# Side-chain replacements in a minibinder against a PRC-barrel domain protein

The target was a PRC-barrel domain protein from Streptomyces.

Target sequence: METLWACPAQLNRSLDDEVIGYEMEAPDGSVGTVVRTSQVPGFDHLVVDAGIWKFGRSVVVPAGMVTSVDDAARVIHVGCSREQIKEAPRFERDQDTGDLFYLQKLGAYYESPAVAAE

Starting minibinder sequence: SSKKERYARALRRYVEALDNIRADYERKLRENAGDSEGLAEVEREMLQAMQAARRQYKERLRRIQ

In silico complex, binder last:
């Protein structure tokens, strides 16, 4: 149980403000543009404007889902699919990505064996 | 039920528990407005309830295994 909420050590970098503006790519297509990085200790995550396919909605992606960062292309690759992101608990309040209740729901969703299978 | 269905049910129970804890917490914050000792107790109670809910969730997952 290395952690859904920690930047994977194999990235050999942090996921800090430098990645704002990067495009996030899932195995099944584009997720959107990173608009914010984590503000909650122990709950590292990226906030992504999912634009067209989520029409005006931001989504939260735990840092542990990141598989690689391509700084030259300004792309972040994640292991979770767009379908998994679509089915994840939705953020109901605009500016409360630091809400512990939301973060715990999201963590439980991604850690569920029914979801985590790939 | 399949393992997949049992895992989904466990997750739903946990999400429902978190929603109930949040509702109770928000209500108690309003009831204790202006009472700093009361607010501190409400926060401790909420954190304890969240820990208990997470523990129950993890135990349910273990039993499905």
């Amino acid at each position: 149980m290395e952690t859904l909420w920690a930047c994977p050590a194999q990235l050999n970098r942090s996921l800090d403000d430098e990645v704002i503006g990067y495009e996030m790519e899932a195995p099944d297509g584009s997720v959107g543009t990173v608009v914010r990085t984590s503000q909650v200790p122990g709950f590292d995550h990226l906030v992504v404007d999912a634009g067209i396919w989520k029409f005006g909605r931001s989504v939260v992606v735990p840092a542990g889902m990141v598989t690689s960062v391509d700084d030259a292309a300004r792309v972040i690759h994640v292991g979770c699919s767009r379908e998994q992101i679509k089915e994840a608990p939705r953020f109901e309040r605009d500016q409360d990505t630091g809400d512990l209740f939301y973060l715990q729901k999201l963590g439980a969703y991604y850690e569920s064996p029914a979801v985590a299978a790939e | 039920s399949s393992k997949k269905e049992r895992y989904a049910r466990a997750l739903r129970r946990y999400v429902e528990a978190l929603d109930n804890i949040r509702a109770d917490y928000e209500r108690k914050l309003r009831e204790n407005a202006g009472d700093s000792e009361g607010l501190a107790e409400v926060e401790r109670e909420m954190l304890q309830a969240m820990q208990a809910a997470r523990r129950q969730y993890k135990e349910r997952l273990r039993r499905i295994q």

All structures and binding outcomes here were predicted from computer models of the complex, not measured.

Step 1. Changing the binder's Ile21 to Val left predicted binding about the same. In the first helix, isoleucine had rested against the target's Phe101, and valine, one carbon smaller, did so too. Either branched hydrophobic side chain appeared sufficient to reach the ring. The starting design remained the parent sequence, the one on which the next replacement was made.

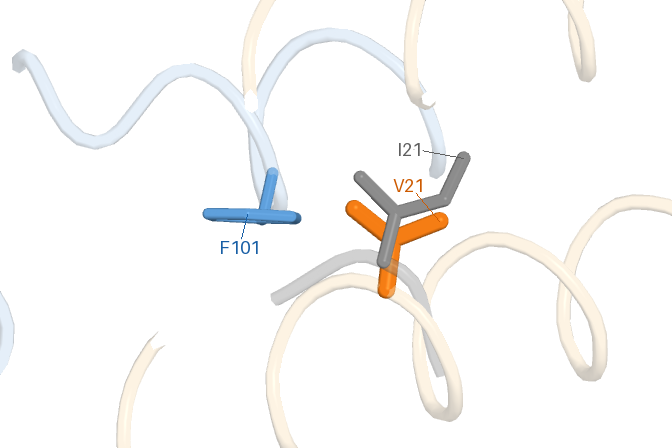
Binder Ile21 to Val beside target Phe101, with the old side chain in gray, the new one in orange and the target residue in blue. Throughout, dashed lines are the polar contacts of just the one model drawn; the description keeps to bonds found in a majority of the models.

Step 2. The binder replacement Tyr25 to His made no appreciable difference to computed binding. Tyrosine, one turn farther along the first helix, had also touched target Phe101, whereas the smaller histidine made no lasting contact. That contact therefore seemed dispensable, at least while other binder residues covered the ring. The replacement was not kept.

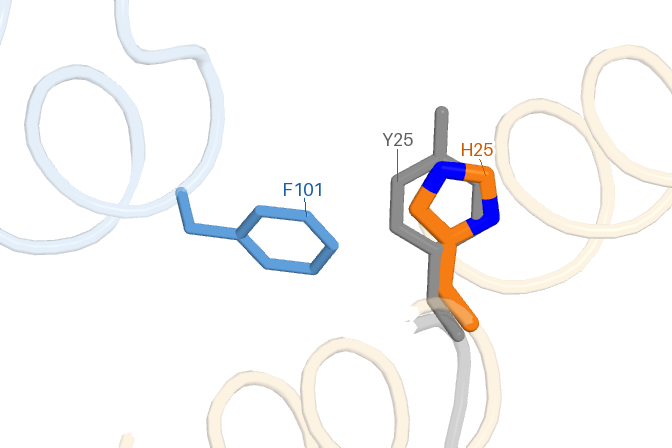
Binder Tyr25 to His, shown with target Phe101.

Step 3. With Tyr14 to Phe and Met46 to Ala together, the binder was less likely to bind, by the model. Tyr14 in the first helix had lain against target Ala108, and Met46 in the second against target Phe101, but the variant could not be placed reliably. Losing either the tyrosine hydroxyl or methionine's hydrophobic reach could have been responsible. Both replacements were dropped.

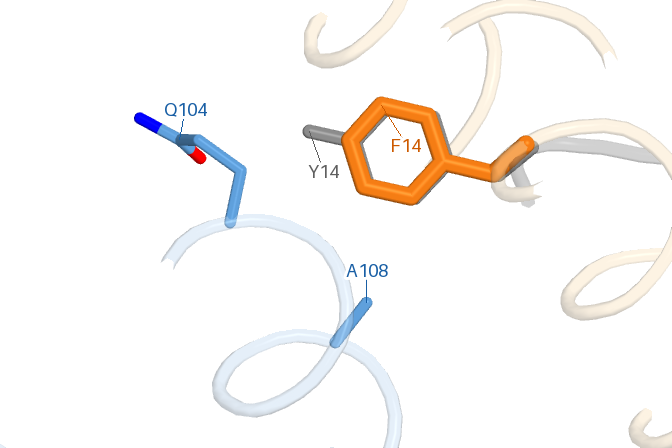
Binder Tyr14 to Phe, shown with target Gln104 and Ala108.

Step 4. Changing Asp19 to Glu in the binder's first helix weakened predicted binding. Aspartate had formed a salt bridge with target Lys105, and with glutamate the model found no dependable arrangement of the complex. Since the charge was conserved, the extra methylene group may have put the carboxylate in a less useful place. The parent sequence kept aspartate.

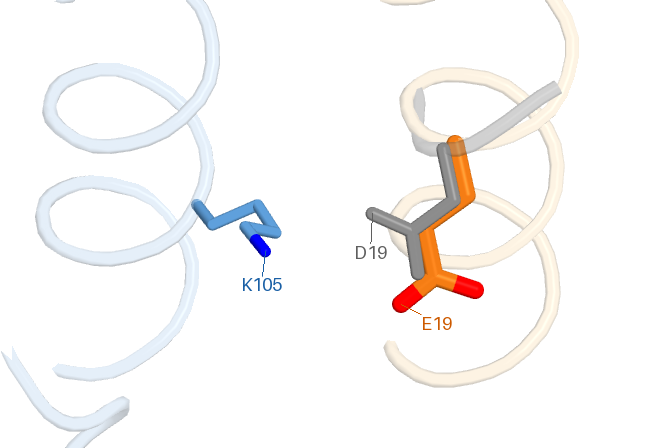
Binder Asp19 to Glu, shown with target Lys105.

Step 5. After Tyr57 to Leu in the binder's second helix, computed binding went down. The tyrosine had covered target Ala108, while the leucine variant's position on the target was uncertain. A small alanine leaves room on a helix surface, and a broad aromatic ring plausibly filled it better than a shorter, branched side chain. Tyrosine stayed.

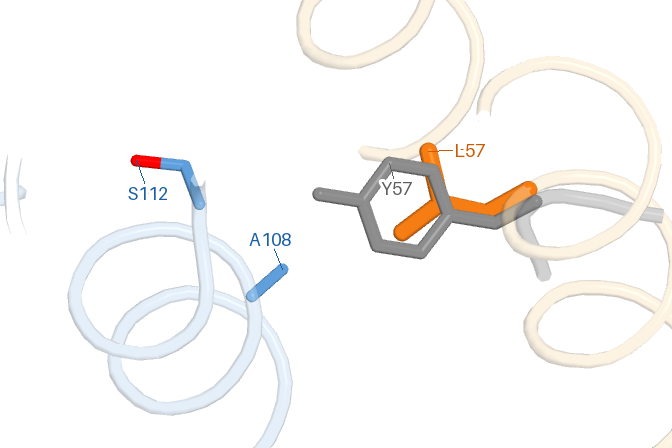
Binder Tyr57 to Leu, shown with target Ala108 and Ser112.

Step 6. Changing Arg22 to Lys in the binder's first helix strengthened predicted binding. Both side chains formed a salt bridge with target Asp99 and leaned on target Phe101, as suits a positive charge at the end of a hydrocarbon stem. These unchanged contacts did not explain the gain. The variant became the parent sequence.

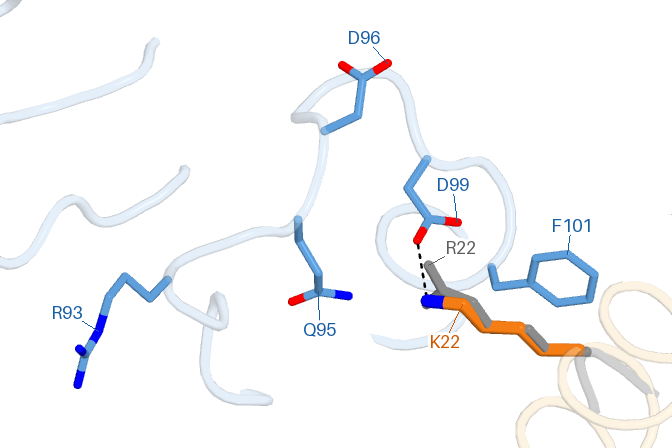
Binder Arg22 to Lys, shown with target Arg93, Gln95, Asp96, Asp99 and Phe101.

Step 7. With Arg54 to His in the binder's second helix, the modelled interface improved. In the starting design, arginine had hydrogen-bonded to target Gln104 and paired with target Glu111, but in the parent sequence it only grazed Gln104. Histidine had no stable partner. Elsewhere, binder Tyr57 gained a hydrogen bond to the backbone of target Ala108 and binder Leu61 met target Pro113, while binder Lys4 lost its packing against target Ala114. Removing a long, underused side chain may have let the second helix settle more favorably. The replacement was carried forward.

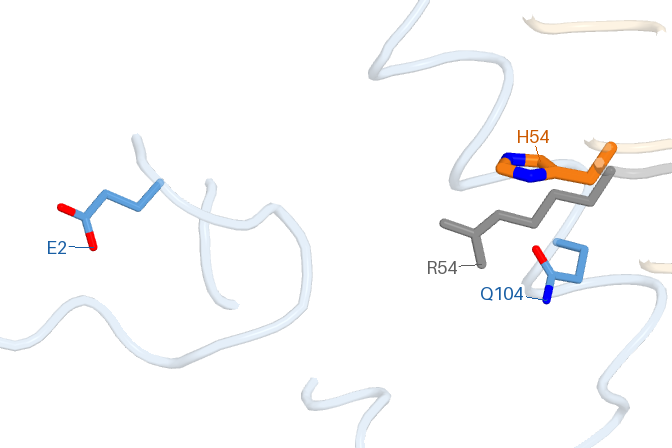
Binder Arg54 to His, shown with target Glu2 and Gln104.

Step 8. The binder replacement Met50 to His sent computed binding sharply down. From the second helix, methionine had nestled against target Leu100, Phe101 and Gln104, and no convincing complex emerged with histidine. A rigid, polar ring probably suited this largely hydrophobic patch less well than a flexible, nonpolar chain. It was discarded.

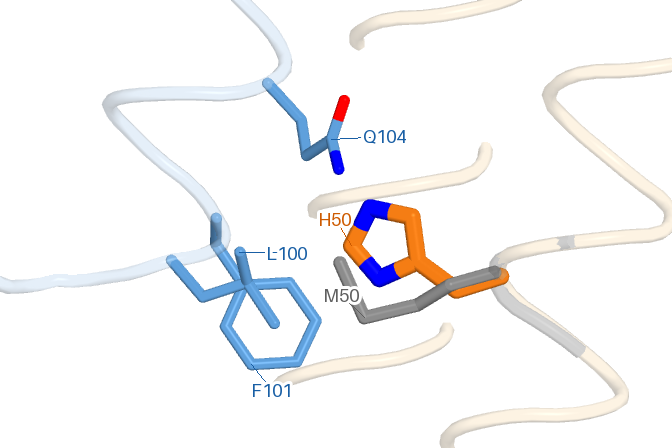
Binder Met50 to His, laid onto the earlier design's pose, with target Leu100, Phe101 and Gln104.

Step 9. After Leu11 to Met, the binder was about as likely to bind as before, by the model. Both residues reached from the first helix to target Ala108 and Tyr109. The site seemed to accept hydrophobic side chains of similar size whether or not they were branched. The parent sequence retained leucine.

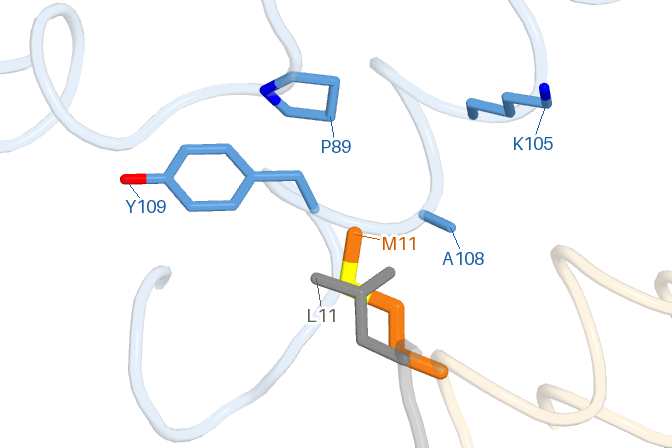
Binder Leu11 to Met, shown with target Pro89, Lys105, Ala108 and Tyr109.

Step 10. Combining Lys22 to Leu with Leu61 to Phe in the binder made predicted binding much weaker. Leu22 still touched target Phe101 but could not form the salt bridge with target Asp99, and Phe61 kept the contact with target Pro113. Binder Lys4 regained target Ala114, while binder Tyr7 lost it and binder Tyr57 lost its hydrogen bond to the target backbone. The loss of a polar tip at 22, the added bulk at 61 or both may have unsettled the fit. Neither replacement was kept.

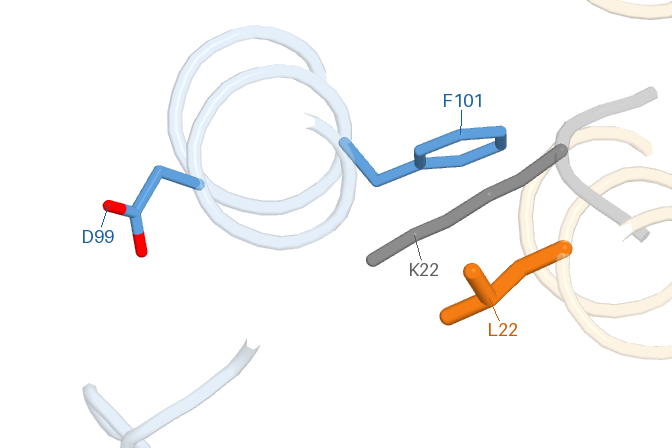
Binder Lys22 to Leu, shown with target Asp99 and Phe101.

Step 11. With Met50 to Tyr in the binder, the modelled interface deteriorated greatly. Methionine's contacts with target Leu100, Phe101 and Gln104 gave way to a complex too uncertain to interpret. Together with the histidine result, this suggested that the patch accommodated a slender, flexible chain much better than a ring. Methionine remained.

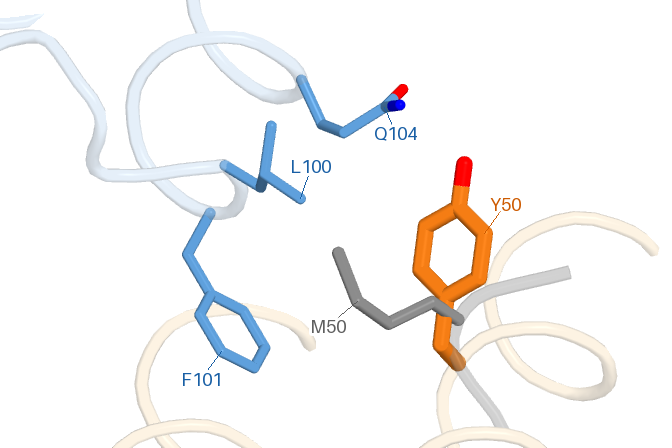
Binder Met50 to Tyr, shown with target Leu100, Phe101 and Gln104.

Step 12. The binder replacement Asp19 to Leu lowered computed binding. The salt bridge with target Lys105 disappeared, and leucine found no consistent contact in its place. Leucine has roughly aspartate's shape without its charge, whereas glutamate had offered the charge at a different length, so both properties seemed to matter. The replacement was set aside.

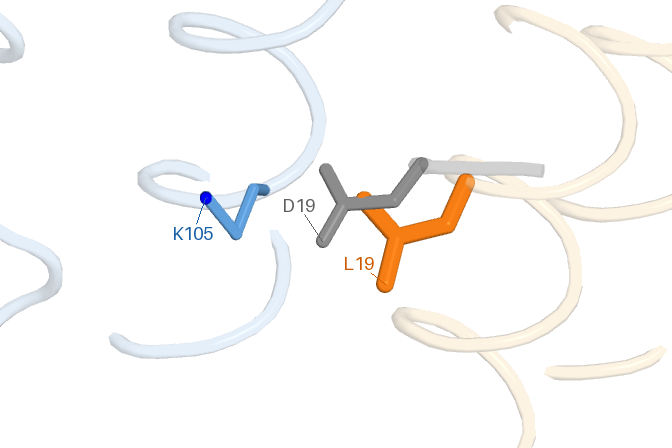
Binder Asp19 to Leu, shown with target Lys105.

Step 13. Pairing Tyr7 to Gln with Asp19 to Glu left the binder far less likely to bind, by the model. Early in the first helix, Tyr7 had spanned target Pro113 and Ala114, but glutamine reached only the proline. Glu19 did not maintain the salt bridge with target Lys105. Glutamate alone had been unfavorable in an earlier parent sequence, and losing the ring may have added to the cost, though its share was not isolated. Both were dropped.

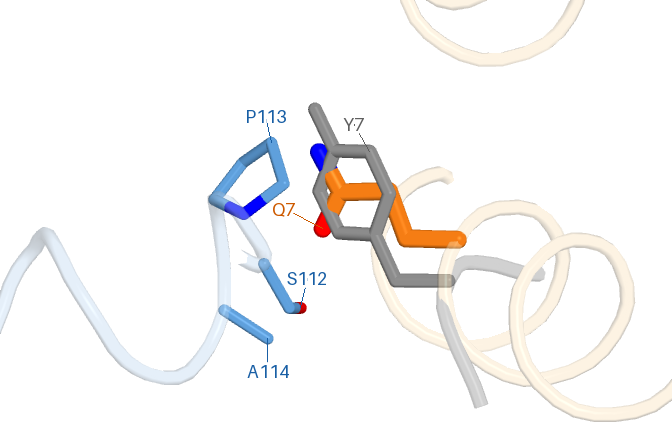
Binder Tyr7 to Gln, shown with target Ser112, Pro113 and Ala114.

Step 14. Following Lys22 to Gln in the binder, predicted binding held roughly level. Glutamine stayed against target Phe101 without the salt bridge to target Asp99. Binder Lys4 regained target Ala114, binder Tyr57 lost its hydrogen bond, and binder Leu61 parted from target Pro113. The salt bridge and hydrogen bond thus appeared nonessential, so their loss alone was unlikely to explain step 10. Lysine stayed in the parent sequence.

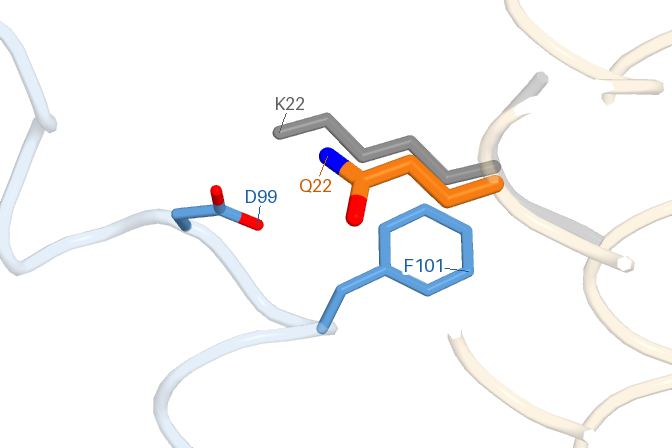
Binder Lys22 to Gln, shown with target Asp99 and Phe101.

Step 15. When Tyr14 to Glu and Val15 to Glu were made together in the binder's first helix, computed binding went up. Position 14 exchanged its contact with target Ala108 for a hydrogen bond to target Gln104, and Glu15 lay against target Lys105 as valine had. A backbone hydrogen bond also appeared between binder Met50 and target Gln104. The new polar contacts may have helped, as may negative charge near the lysine, although Glu15 showed no salt bridge. Neither replacement was tested alone, and both entered the parent sequence.

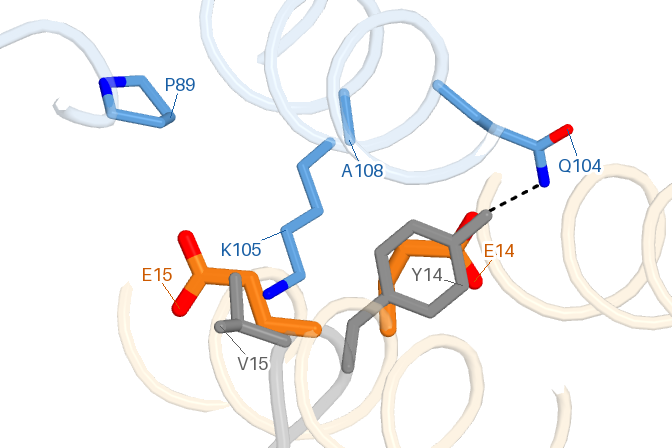
Binder Tyr14 to Glu and Val15 to Glu, shown with target Pro89, Gln104, Lys105 and Ala108.

Step 16. The binder replacements Asp19 to Gln and Tyr57 to Val together caused a large deterioration of the modelled interface. Aspartate had paired with target Lys105, while tyrosine had covered target Ala108 and hydrogen-bonded to its backbone. The variant had no well-defined binding mode. Removing the charge and the ring echoed steps 12 and 5, so both may have contributed. Neither was carried forward.

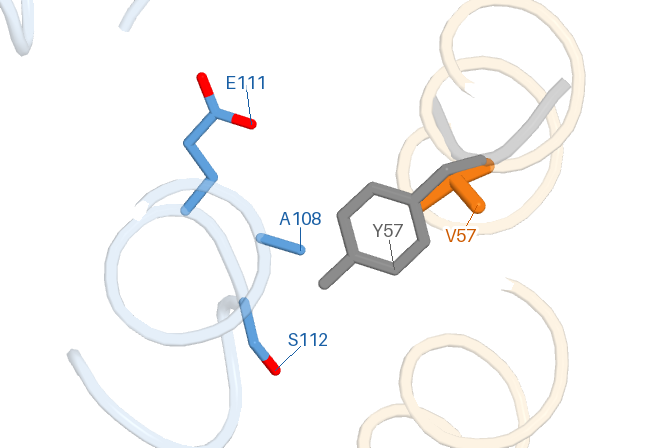
Binder Tyr57 to Val, laid onto the earlier design's pose, with target Ala108, Glu111 and Ser112.

Step 17. Changing Leu18 to His in the binder's first helix made predicted binding far weaker. Leucine had sat against target Gln104 and Lys105, and the model could not seat the histidine variant with any certainty. Both target residues have hydrocarbon stems beneath their polar tips, which probably favored an aliphatic neighbor over a polar ring. Leucine was retained.

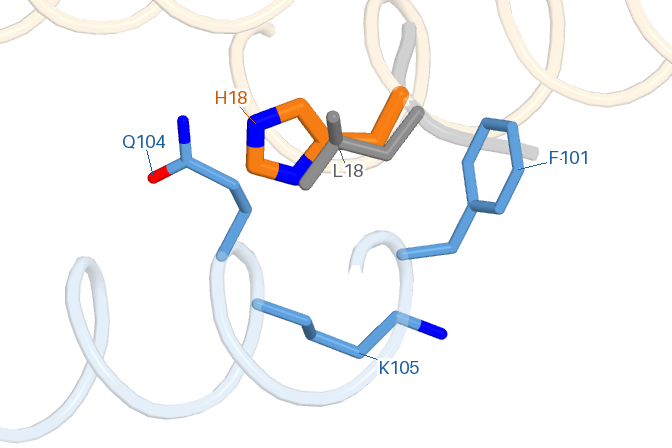
Binder Leu18 to His, shown with target Phe101, Gln104 and Lys105.

Step 18. With Lys4 to Pro in the binder, computed binding was essentially unchanged. Lysine had only brushed target Ala114, and proline made no persistent contact. Proline usually disrupts a helix but is often tolerated in its first turn, which may explain why it cost nothing evident so near the start of the chain. It was not adopted.

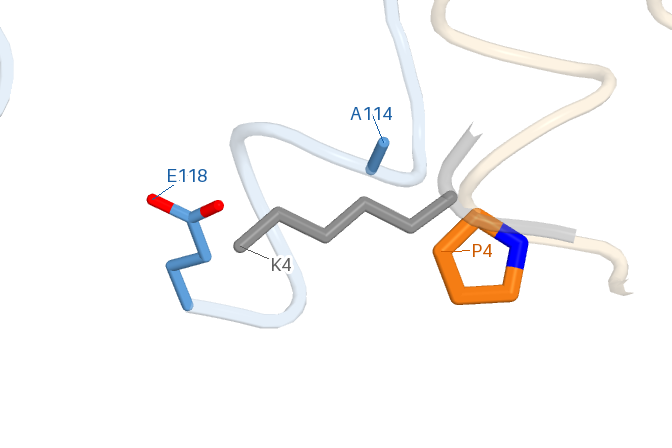
Binder Lys4 to Pro, shown with target Ala114 and Glu118.

The best design was the parent sequence established in step 15, carrying Tyr14 to Glu, Val15 to Glu, Arg22 to Lys and Arg54 to His. Its predicted binding was far stronger than that of the starting design, and its interface was modelled with confidence.

Final sequence: SSKKERYARALRREEEALDNIKADYERKLRENAGDSEGLAEVEREMLQAMQAAHRQYKERLRRIQ

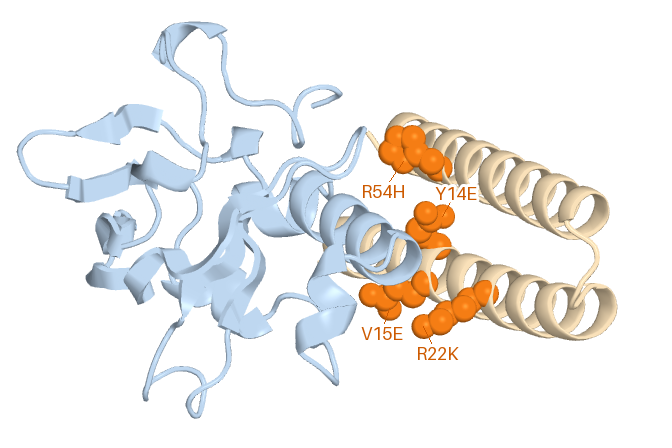
The whole final complex, with the target in pale blue, the binder in pale orange and the side chains that differ from the start as orange spheres.

The predictions favored a binder that laid nonpolar side chains along the target's helical surface from Leu100 to Ala114. The clearest preferences in the binder were for flexible Met50 against target Leu100, Phe101 and Gln104, aliphatic Leu18 against target Gln104 and Lys105, and aromatic Tyr57 over target Ala108. Binder Tyr7 and Leu61 met target Pro113, but were changed only in unfavorable pairs, so their individual needs remained uncertain.

Among the binder's polar residues, the predictions favored short, acidic Asp19 opposite target Lys105, and Glu14 and Glu15 as a pair beside target Gln104 and Lys105. At binder position 22, facing target Asp99 and Phe101, lysine was preferred to arginine, and glutamine did about as well as lysine. At binder position 54, histidine was preferred to arginine despite having no regular target partner.

The model tolerated methionine at binder position 11, valine at 21, histidine at 25 and proline at 4, without gain. The binder changes it argued against were histidine or tyrosine at 50, histidine at 18, a smaller aliphatic residue at 57, and lengthening or neutralizing the aspartate at 19.